# Designing a nanobody against a MafI family immunity protein

Target, a MafI family immunity protein: MYISEVKAELLRLLADSPIASPDVIELVREFVHVGEEGLAFDTLCSSIHEDDLPISRSFYERLVAIAPEVGMEESLDGLEELVREH

Starting nanobody, numbered sequentially along the chain: QVQLVESGGGLVQPGGSLRLSCAASGFTVSSKFMYWVRQAPGKGPEWLSHMSGKRGRTKYTDSVKGRFTISRDNAKNTLYLQMNSLKPDDTAVYYCVALDTSPSGAEYWGQGTQVTVSS

Computed backbone of the complex, before any changes:
Amino acid sequence: MYISEVKAELLRLLADSPIASPDVIELVREFVHVGEEGLAFDTLCSSIHEDDLPISRSFYERLVAIAPEVGMEESLDGLEELVREH
Amino acid sequence: QVQLVESGGGLVQPGGSLRLSCAASGFTVSSKFMYWVRQAPGKGPEWLSHMSGKRGRTKYTDSVKGRFTISRDNAKNTLYLQMNSLKPDDTAVYYCVALDTSPSGAEYWGQGTQVTVSS
């Protein structure tokens, strides 16, 4: 996957996420812009996990798919437990 | 009121070590995402390290991975950055940043502490 595709998917994941904090949203966007895709992904996943935000199976599978592209498989820890089928 | 006060900067020779401290008040360091950020003259800010809130997970950029370690002491309400194998390129003002993840949350910055790596 090209880096431009990784950046676009991170921004789409952010937009599709249950995250509501404007400052988290803007920081993740900034990390993508400056080429810190790993920090972007970790911040996104940690925000979901720390606040126990529910996510769909398809959203979780998108996180799993991009995690190796940004070298951040460990950011997925605990997120599968938040998957809701509705 | 949220405050972050960095300390521990100074002049050090290449290969040396420093430990930066960020004393927090007005919140518990484990309740917010914590970052170390540096800004060198003529460059934009560089976000170096993250520690998540409740779980304390850590992440580093490649430029500092293996050389820098973020940690915290919840009893002292203090975040740390242990910096080893320092290089001239590490010369910068180092900032502690706290991020509140709530919908009404904000981003808080300390005053910064100068680190100079020079022979």
């Amino acid at each position: 996957m090209y880096i431009s595709e990784v950046k676009a998917e991170l921004l789409r994941l952010l937009a599709d996420s249950p995250i509501a904090s404007p400052d988290v949203i803007e920081l993740v966007r900034e990390f993508v812009h400056v080429g810190e895709e790993g920090l972007a992904f970790d911040t996104l996943c940690s925000s979901i996990h720390e606040d126990d935000l529910p996510i769909s199976r398809s959203f979780y599978e998108r996180l799993v798919a991009i995690a190796p592209e940004v070298g951040m498989e460990e950011s997925l820890d605990g997120l599968e437990e938040l998957v809701r089928e509705h | 009121q949220v405050q972050l006060v960095e300390s521990g900067g100074g002049l050090v020779q290449p290969g040396g070590s420093l430990r930066l401290s960020c004393a927090a008040s007005g919140f518990t360091v484990s309740s917010k995402f914590m970052y170390w950020v540096r800004q060198a003259p003529g460059k934009g800010p560089e976000w170096l390290s993250h520690m998540s809130g409740k779980r304390g997970r850590t992440k580093y950029t490649d430029s500092v991975k293996g050389r820098f370690t973020i940690s915290r002491d919840n009893a002292k309400n203090t975040l740390y950055l242990q910096m080893n194998s320092l290089k001239p390129d590490d010369t910068a003002v180092y900032y502690c940043v706290a991020l509140d993840t709530s919908p009404s949350g904000a981003e808080y910055w300390g005053q910064g502490t100068q680190v100079t790596v020079s022979s």

All structures and outcomes here are computed predictions, not measurements.

## Step 1

Binder Tyr35 rests against target Leu27 and Phe31 and hydrogen-bonds to Thr43, while binder Leu99 touches target Asp23 and Val24. What does Y35Q/L99M do?

It ranks far worse than the starting design, which remains the reference, meaning the best design so far. No reliable binding arrangement emerges. Losing the aromatic ring may matter, but either substitution could be responsible.

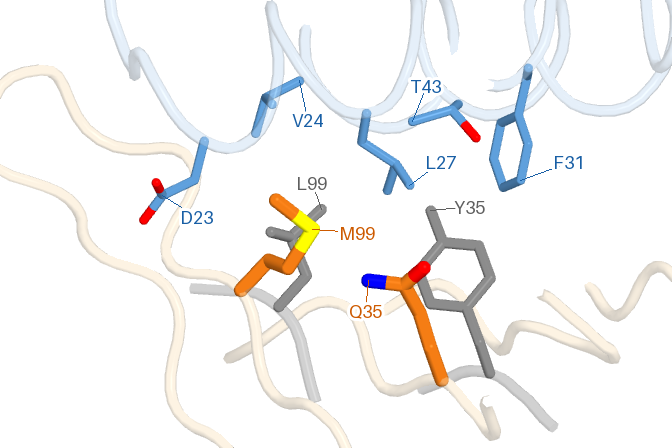
Y35Q/L99M near target Val24, Leu27 and Phe31, with old side chains gray, new ones orange and target residues blue. Here and below, any dashes link polar atoms that lie close in one sampled model; the text goes by what most predictions agree on, which may be fewer bonds.

## Step 2

Binder Tyr35 bonds to target Thr43, and binder Pro103 touches target Ala20. How does Y35F/P103R fare?

The ranking hardly moves, so the reference stays. Phe35 keeps target Leu27 but loses Phe31 and Thr43, and Arg103 still meets Ala20. A new salt bridge from binder Lys59 to target Glu74 may offset the losses.

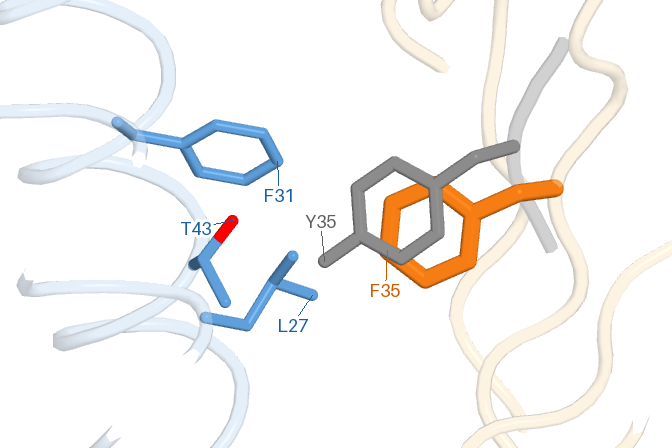
Y35F beside target Leu27, Phe31 and Thr43.

## Step 3

Binder Tyr35 lies against target Leu27 and Phe31. In CDR2, Gly53 grazes target Glu50 and Lys54 hydrogen-bonds to it. What follows from Y35W/G53A/K54G?

The variant underperforms badly in silico and is dropped. Its placement is uncertain; tryptophan may be too bulky, or the CDR2 substitutions may reshape that loop.

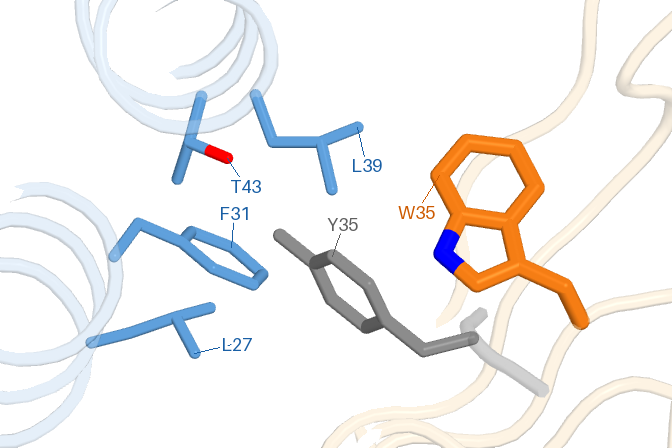
Y35W among target Leu27, Phe31, Leu39 and Thr43.

## Step 4

Binder Gly53 skims target Glu50, and binder Leu99 meets target Asp23 and Val24. What is expected of G53A/L99E?

The pair is expected to hurt greatly and is rejected. No dependable complex is predicted. Glutamate could be repelled by target Asp23, though alanine might also strain CDR2.

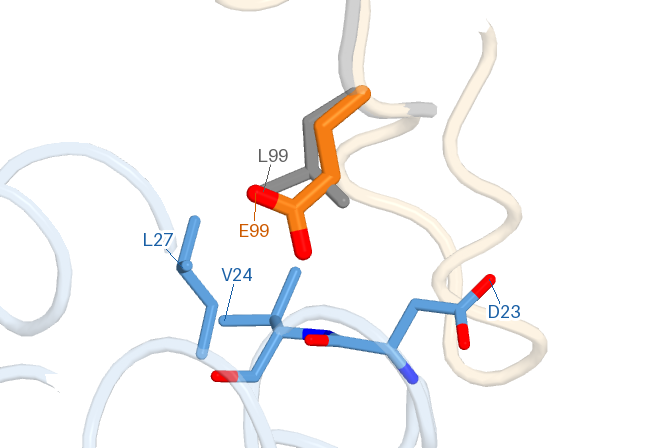
L99E overlaid on the reference's pose, near target Asp23, Val24 and Leu27.

## Step 5

Binder Tyr35 contacts target Leu27, Phe31 and Thr43. Binder Gly53 borders target Glu50, and binder Arg55 bonds to target His49 and Glu50. Where does Y35E/G53L/R55Y rank?

It ranks far worse and is discarded. The contacts cannot be trusted, but placing a charge against a hydrophobic patch is one plausible cost.

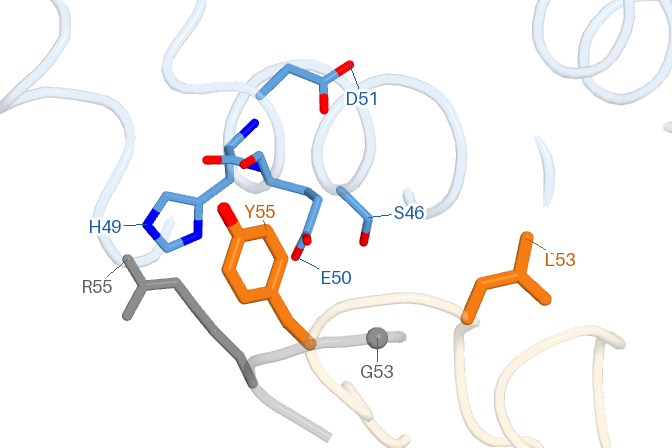
G53L/R55Y near target His49 and Glu50.

## Step 6

Binder His50 hydrogen-bonds to target Asp42. In CDR3, Pro103 touches target Ala20 and Gly105 brushes target Asp23. Does H50M/P103L/G105A help or hurt?

It is expected to hurt, and the reference stands. The binding geometry is unresolved, although methionine's inability to replace histidine's hydrogen bond may contribute.

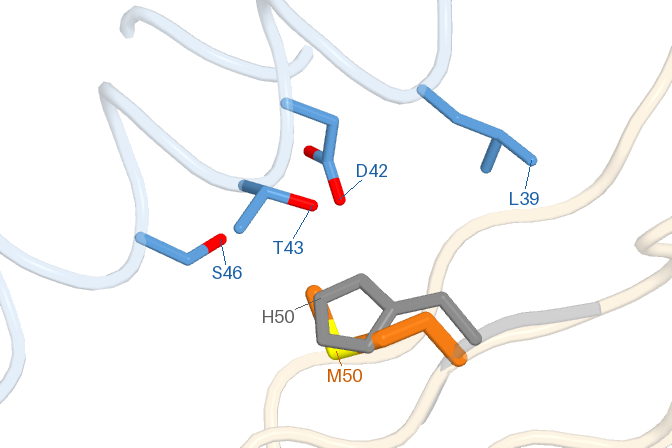
H50M beside target Leu39, Asp42, Thr43 and Ser46.

## Step 7

Binder Thr101 touches target Val24 and bonds to Asp51, while binder Glu107 bonds through its backbone to target Asp23. What does T101S/E107L change?

The variant ranks about level and is not kept. Both bonds survive, probably because serine retains a hydroxyl and a backbone bond needs no particular side chain. The Val24 contact disappears, as do CDR2 bonds to the backbone of target Glu50 and Ser75.

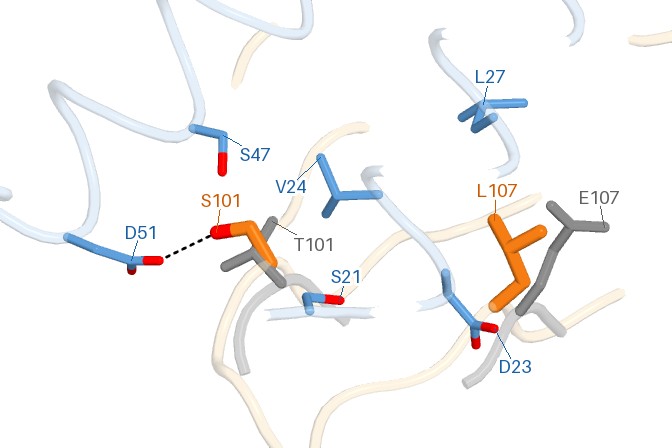
T101S/E107L near target Asp23, Val24 and Asp51.

## Step 8

Binder Arg57 bonds to target Ser46 and the backbone of Ser75 and Asp77. Binder Pro103 meets target Ala20, and binder Ala106 just reaches target Asp23. How does R57F/P103I/A106N compare?

It is inferior by the score and is set aside. No clear docking arrangement is found. Phenylalanine cannot supply arginine's hydrogen bonds, a possible cause that this step does not isolate.

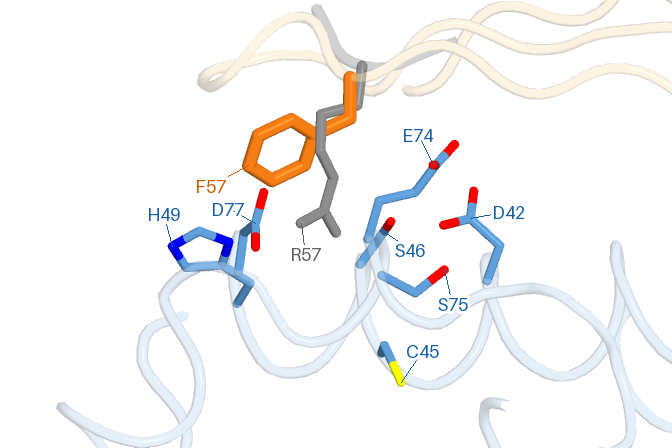
R57F near target Ser46, Ser75 and Asp77.

## Step 9

Binder Phe33, in CDR1, lies against target Ser46, Ser47 and Glu50, and binder His50 bonds to target Asp42. What happens with F33Q/H50K?

The result is expected to be a far stronger binder and becomes the reference. Gln33 hydrogen-bonds to target Ser47. Lys50 forms a salt bridge with target Asp42, bonds to Ser46 and lies along Leu39 and Thr43. Binder Arg57 also pairs with Asp42. A polar amide and a long, positive side chain probably suit this acidic, hydroxyl-rich helix, though their shares are unknown.

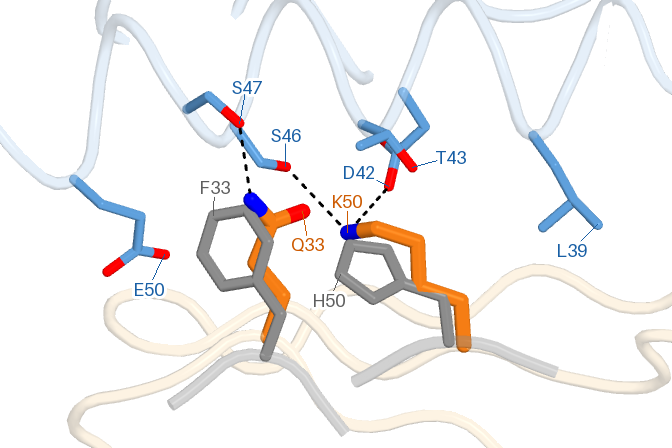
F33Q/H50K facing target Asp42, Ser46 and Ser47.

## Step 10

Binder Ser52 grazes target Ser46 and Glu50. Binder Lys54 bonds to target His49 and Glu50 and pairs with Asp52, while binder Arg55 contacts target His49 and Asp77. What comes of S52T/K54N/R55N?

It performs about equally in silico, leaving the reference in place. Thr52 remains marginal, Asn54 merely touches target Glu50, and Asn55 has no lasting partner. The contacts do not explain why these losses cost so little.

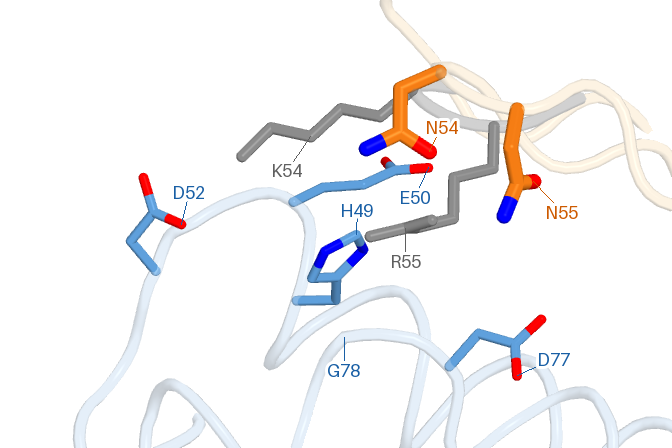
K54N/R55N near target His49, Glu50, Asp52 and Asp77.

## Step 11

Binder Thr101 now touches target Val24 and Ser47 and bonds to Asp51. What does T101S do alone?

It ranks better and is carried forward. Ser101 keeps target Ser47 and Asp51, and the backbone of binder Ser102 gains a bond to Asp51. Binder Arg57 gains one to the backbone of target Glu74, while binder Arg55 loses its bond to target His49. The smaller residue may let CDR3 settle, but apparently only in some contexts: step 7, with E107L and an earlier reference, showed no gain.

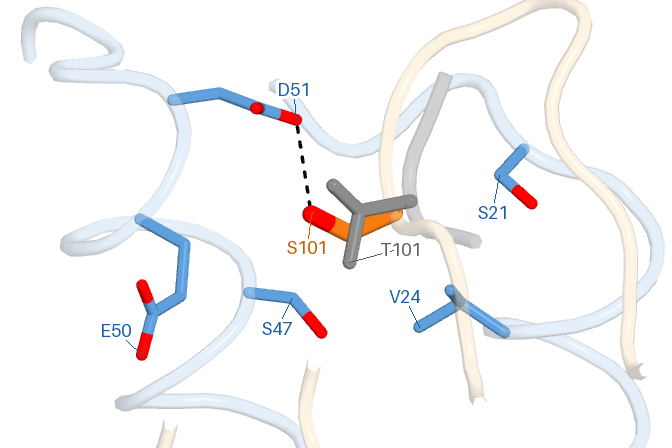
T101S beside target Val24, Ser47 and Asp51.

## Step 12

Binder Lys59, in CDR2, lies across target Gly38, Leu39 and Met72. Does K59R matter?

No real change is predicted, and it is not adopted. Arg59 retains only Met72, suggesting some tolerance in how a long, positive side chain sits here.

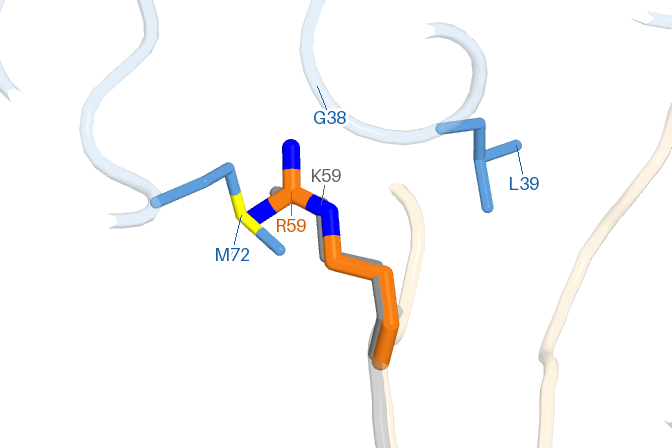
K59R near target Gly38, Leu39 and Met72.

## Step 13

Binder Lys59 covers that same patch, and binder Pro103 touches target Ala20. How does K59R/P103S perform?

It roughly ties with the reference, which stays. Arg59 now keeps all of lysine's partners, while Ser103 only brushes target Ala20, Ser21 and Pro22. Proline's contact seems dispensable.

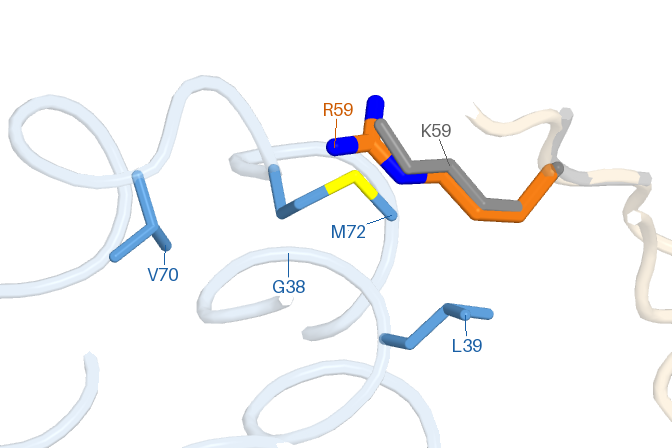
K59R among target Gly38, Leu39, Val70 and Met72.

## Step 14

Binder Arg55 rests on target His49 and Asp77, and binder Pro103 on target Ala20. Binder Glu107 touches target Asp23 and makes a backbone bond to it. What is the effect of R55G/P103S/E107L?

This variant outperforms the reference in silico and replaces it. Gly55 makes no persistent contact, and Ser103 and Leu107 only skim the target. Binder Arg57 gains a bond to target Ser46, while binder Leu99 loses target Leu27. A more flexible CDR2 or less negative charge near target Asp23 might help, but no substitution can be credited alone.

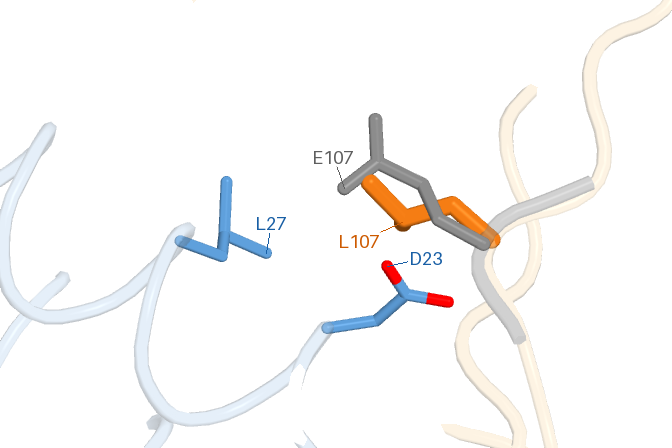
E107L near target Asp23 and Leu27.

## Step 15

Binder Ser102 bonds through its backbone to target Asp51, and binder Ser103 lightly meets target Ala20 and Ser21. Where does S102Y/S103M land?

It ranks worse and is not retained. Tyr102 keeps the bond and also leans on Asp51, while Met103 finds no stable partner. These contacts do not clearly explain the decline.

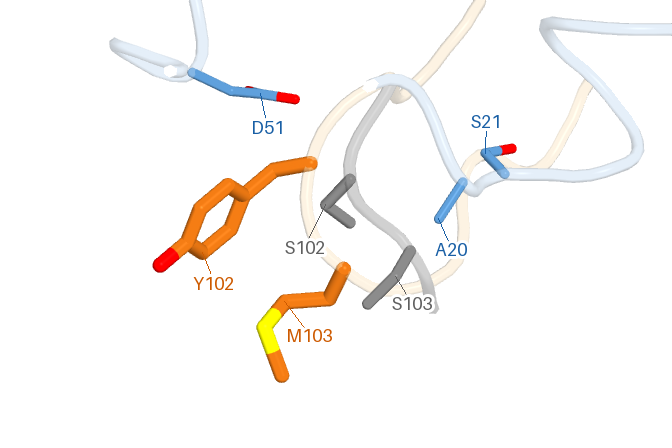
S102Y/S103M near target Ala20, Ser21 and Asp51.

## Step 16

Binder Gln33 bonds to target Ser47, and binder Lys50 engages target Leu39, Asp42, Thr43 and Ser46. What does Q33N/K50H yield?

A weaker binder is expected, so the reference holds. Asn33 bonds to target Ser46 instead of Ser47. His50 contacts only Asp42, with a hydrogen bond replacing the salt bridge. Shorter reach and reduced charge are likely causes.

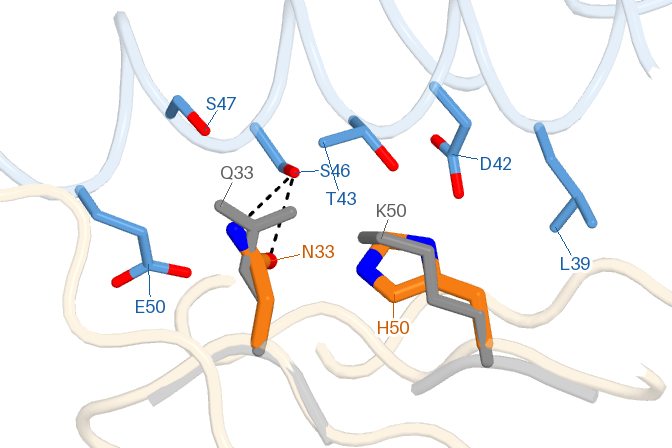
Q33N/K50H facing target Asp42, Ser46 and Ser47.

## What this target wants

The best design comes from step 14. It carries F33Q/H50K/R55G/T101S/P103S/E107L, ranks far better than the start and has a confidently predicted interface.

Final nanobody: QVQLVESGGGLVQPGGSLRLSCAASGFTVSSKQMYWVRQAPGKGPEWLSKMSGKGGRTKYTDSVKGRFTISRDNAKNTLYLQMNSLKPDDTAVYYCVALDSSSSGALYWGQGTQVTVSS

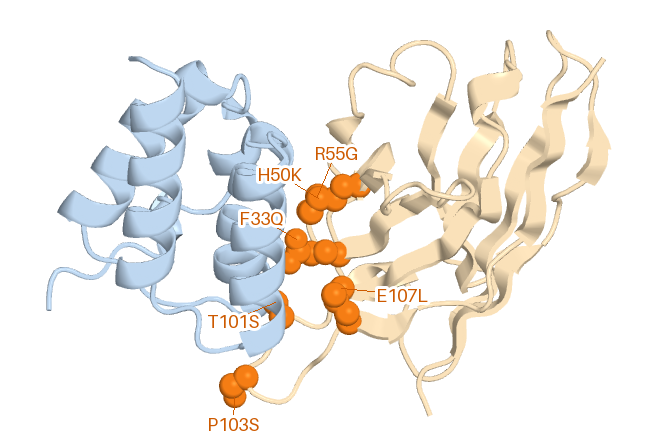
The final complex, with the target pale blue, the binder pale orange and side chains that differ from the start as orange spheres.

The predictions favor polar partners with enough reach for the target helix bearing Asp42, Ser46 and Ser47. Glutamine at binder position 33 and lysine at 50 together give the largest gain, and shortening both is expected to hurt. Binder Arg57 adds hydrogen bonds nearby, while Lys54 makes contacts that appear less essential.

Against the hydrophobic target residues Leu27 and Phe31, the favored design keeps binder Tyr35 and framework Trp47, which is never varied. Phenylalanine appears tolerable at binder position 35. At 59, either lysine or arginine can lie against target Met72.

In CDR3, the predictions favor Leu99 against target Val24, and small serines at 101 and 102 bonding to target Asp51. The original side chains at binder positions 55, 103 and 107 seem unnecessary.

The predictions discourage glutamine, glutamate or tryptophan at binder position 35, replacing Gly53 or Leu99, nonpolar residues at 50 or 57, and bulky residues at both 102 and 103. Each warning rests on combined substitutions, so the blame on any single position remains tentative.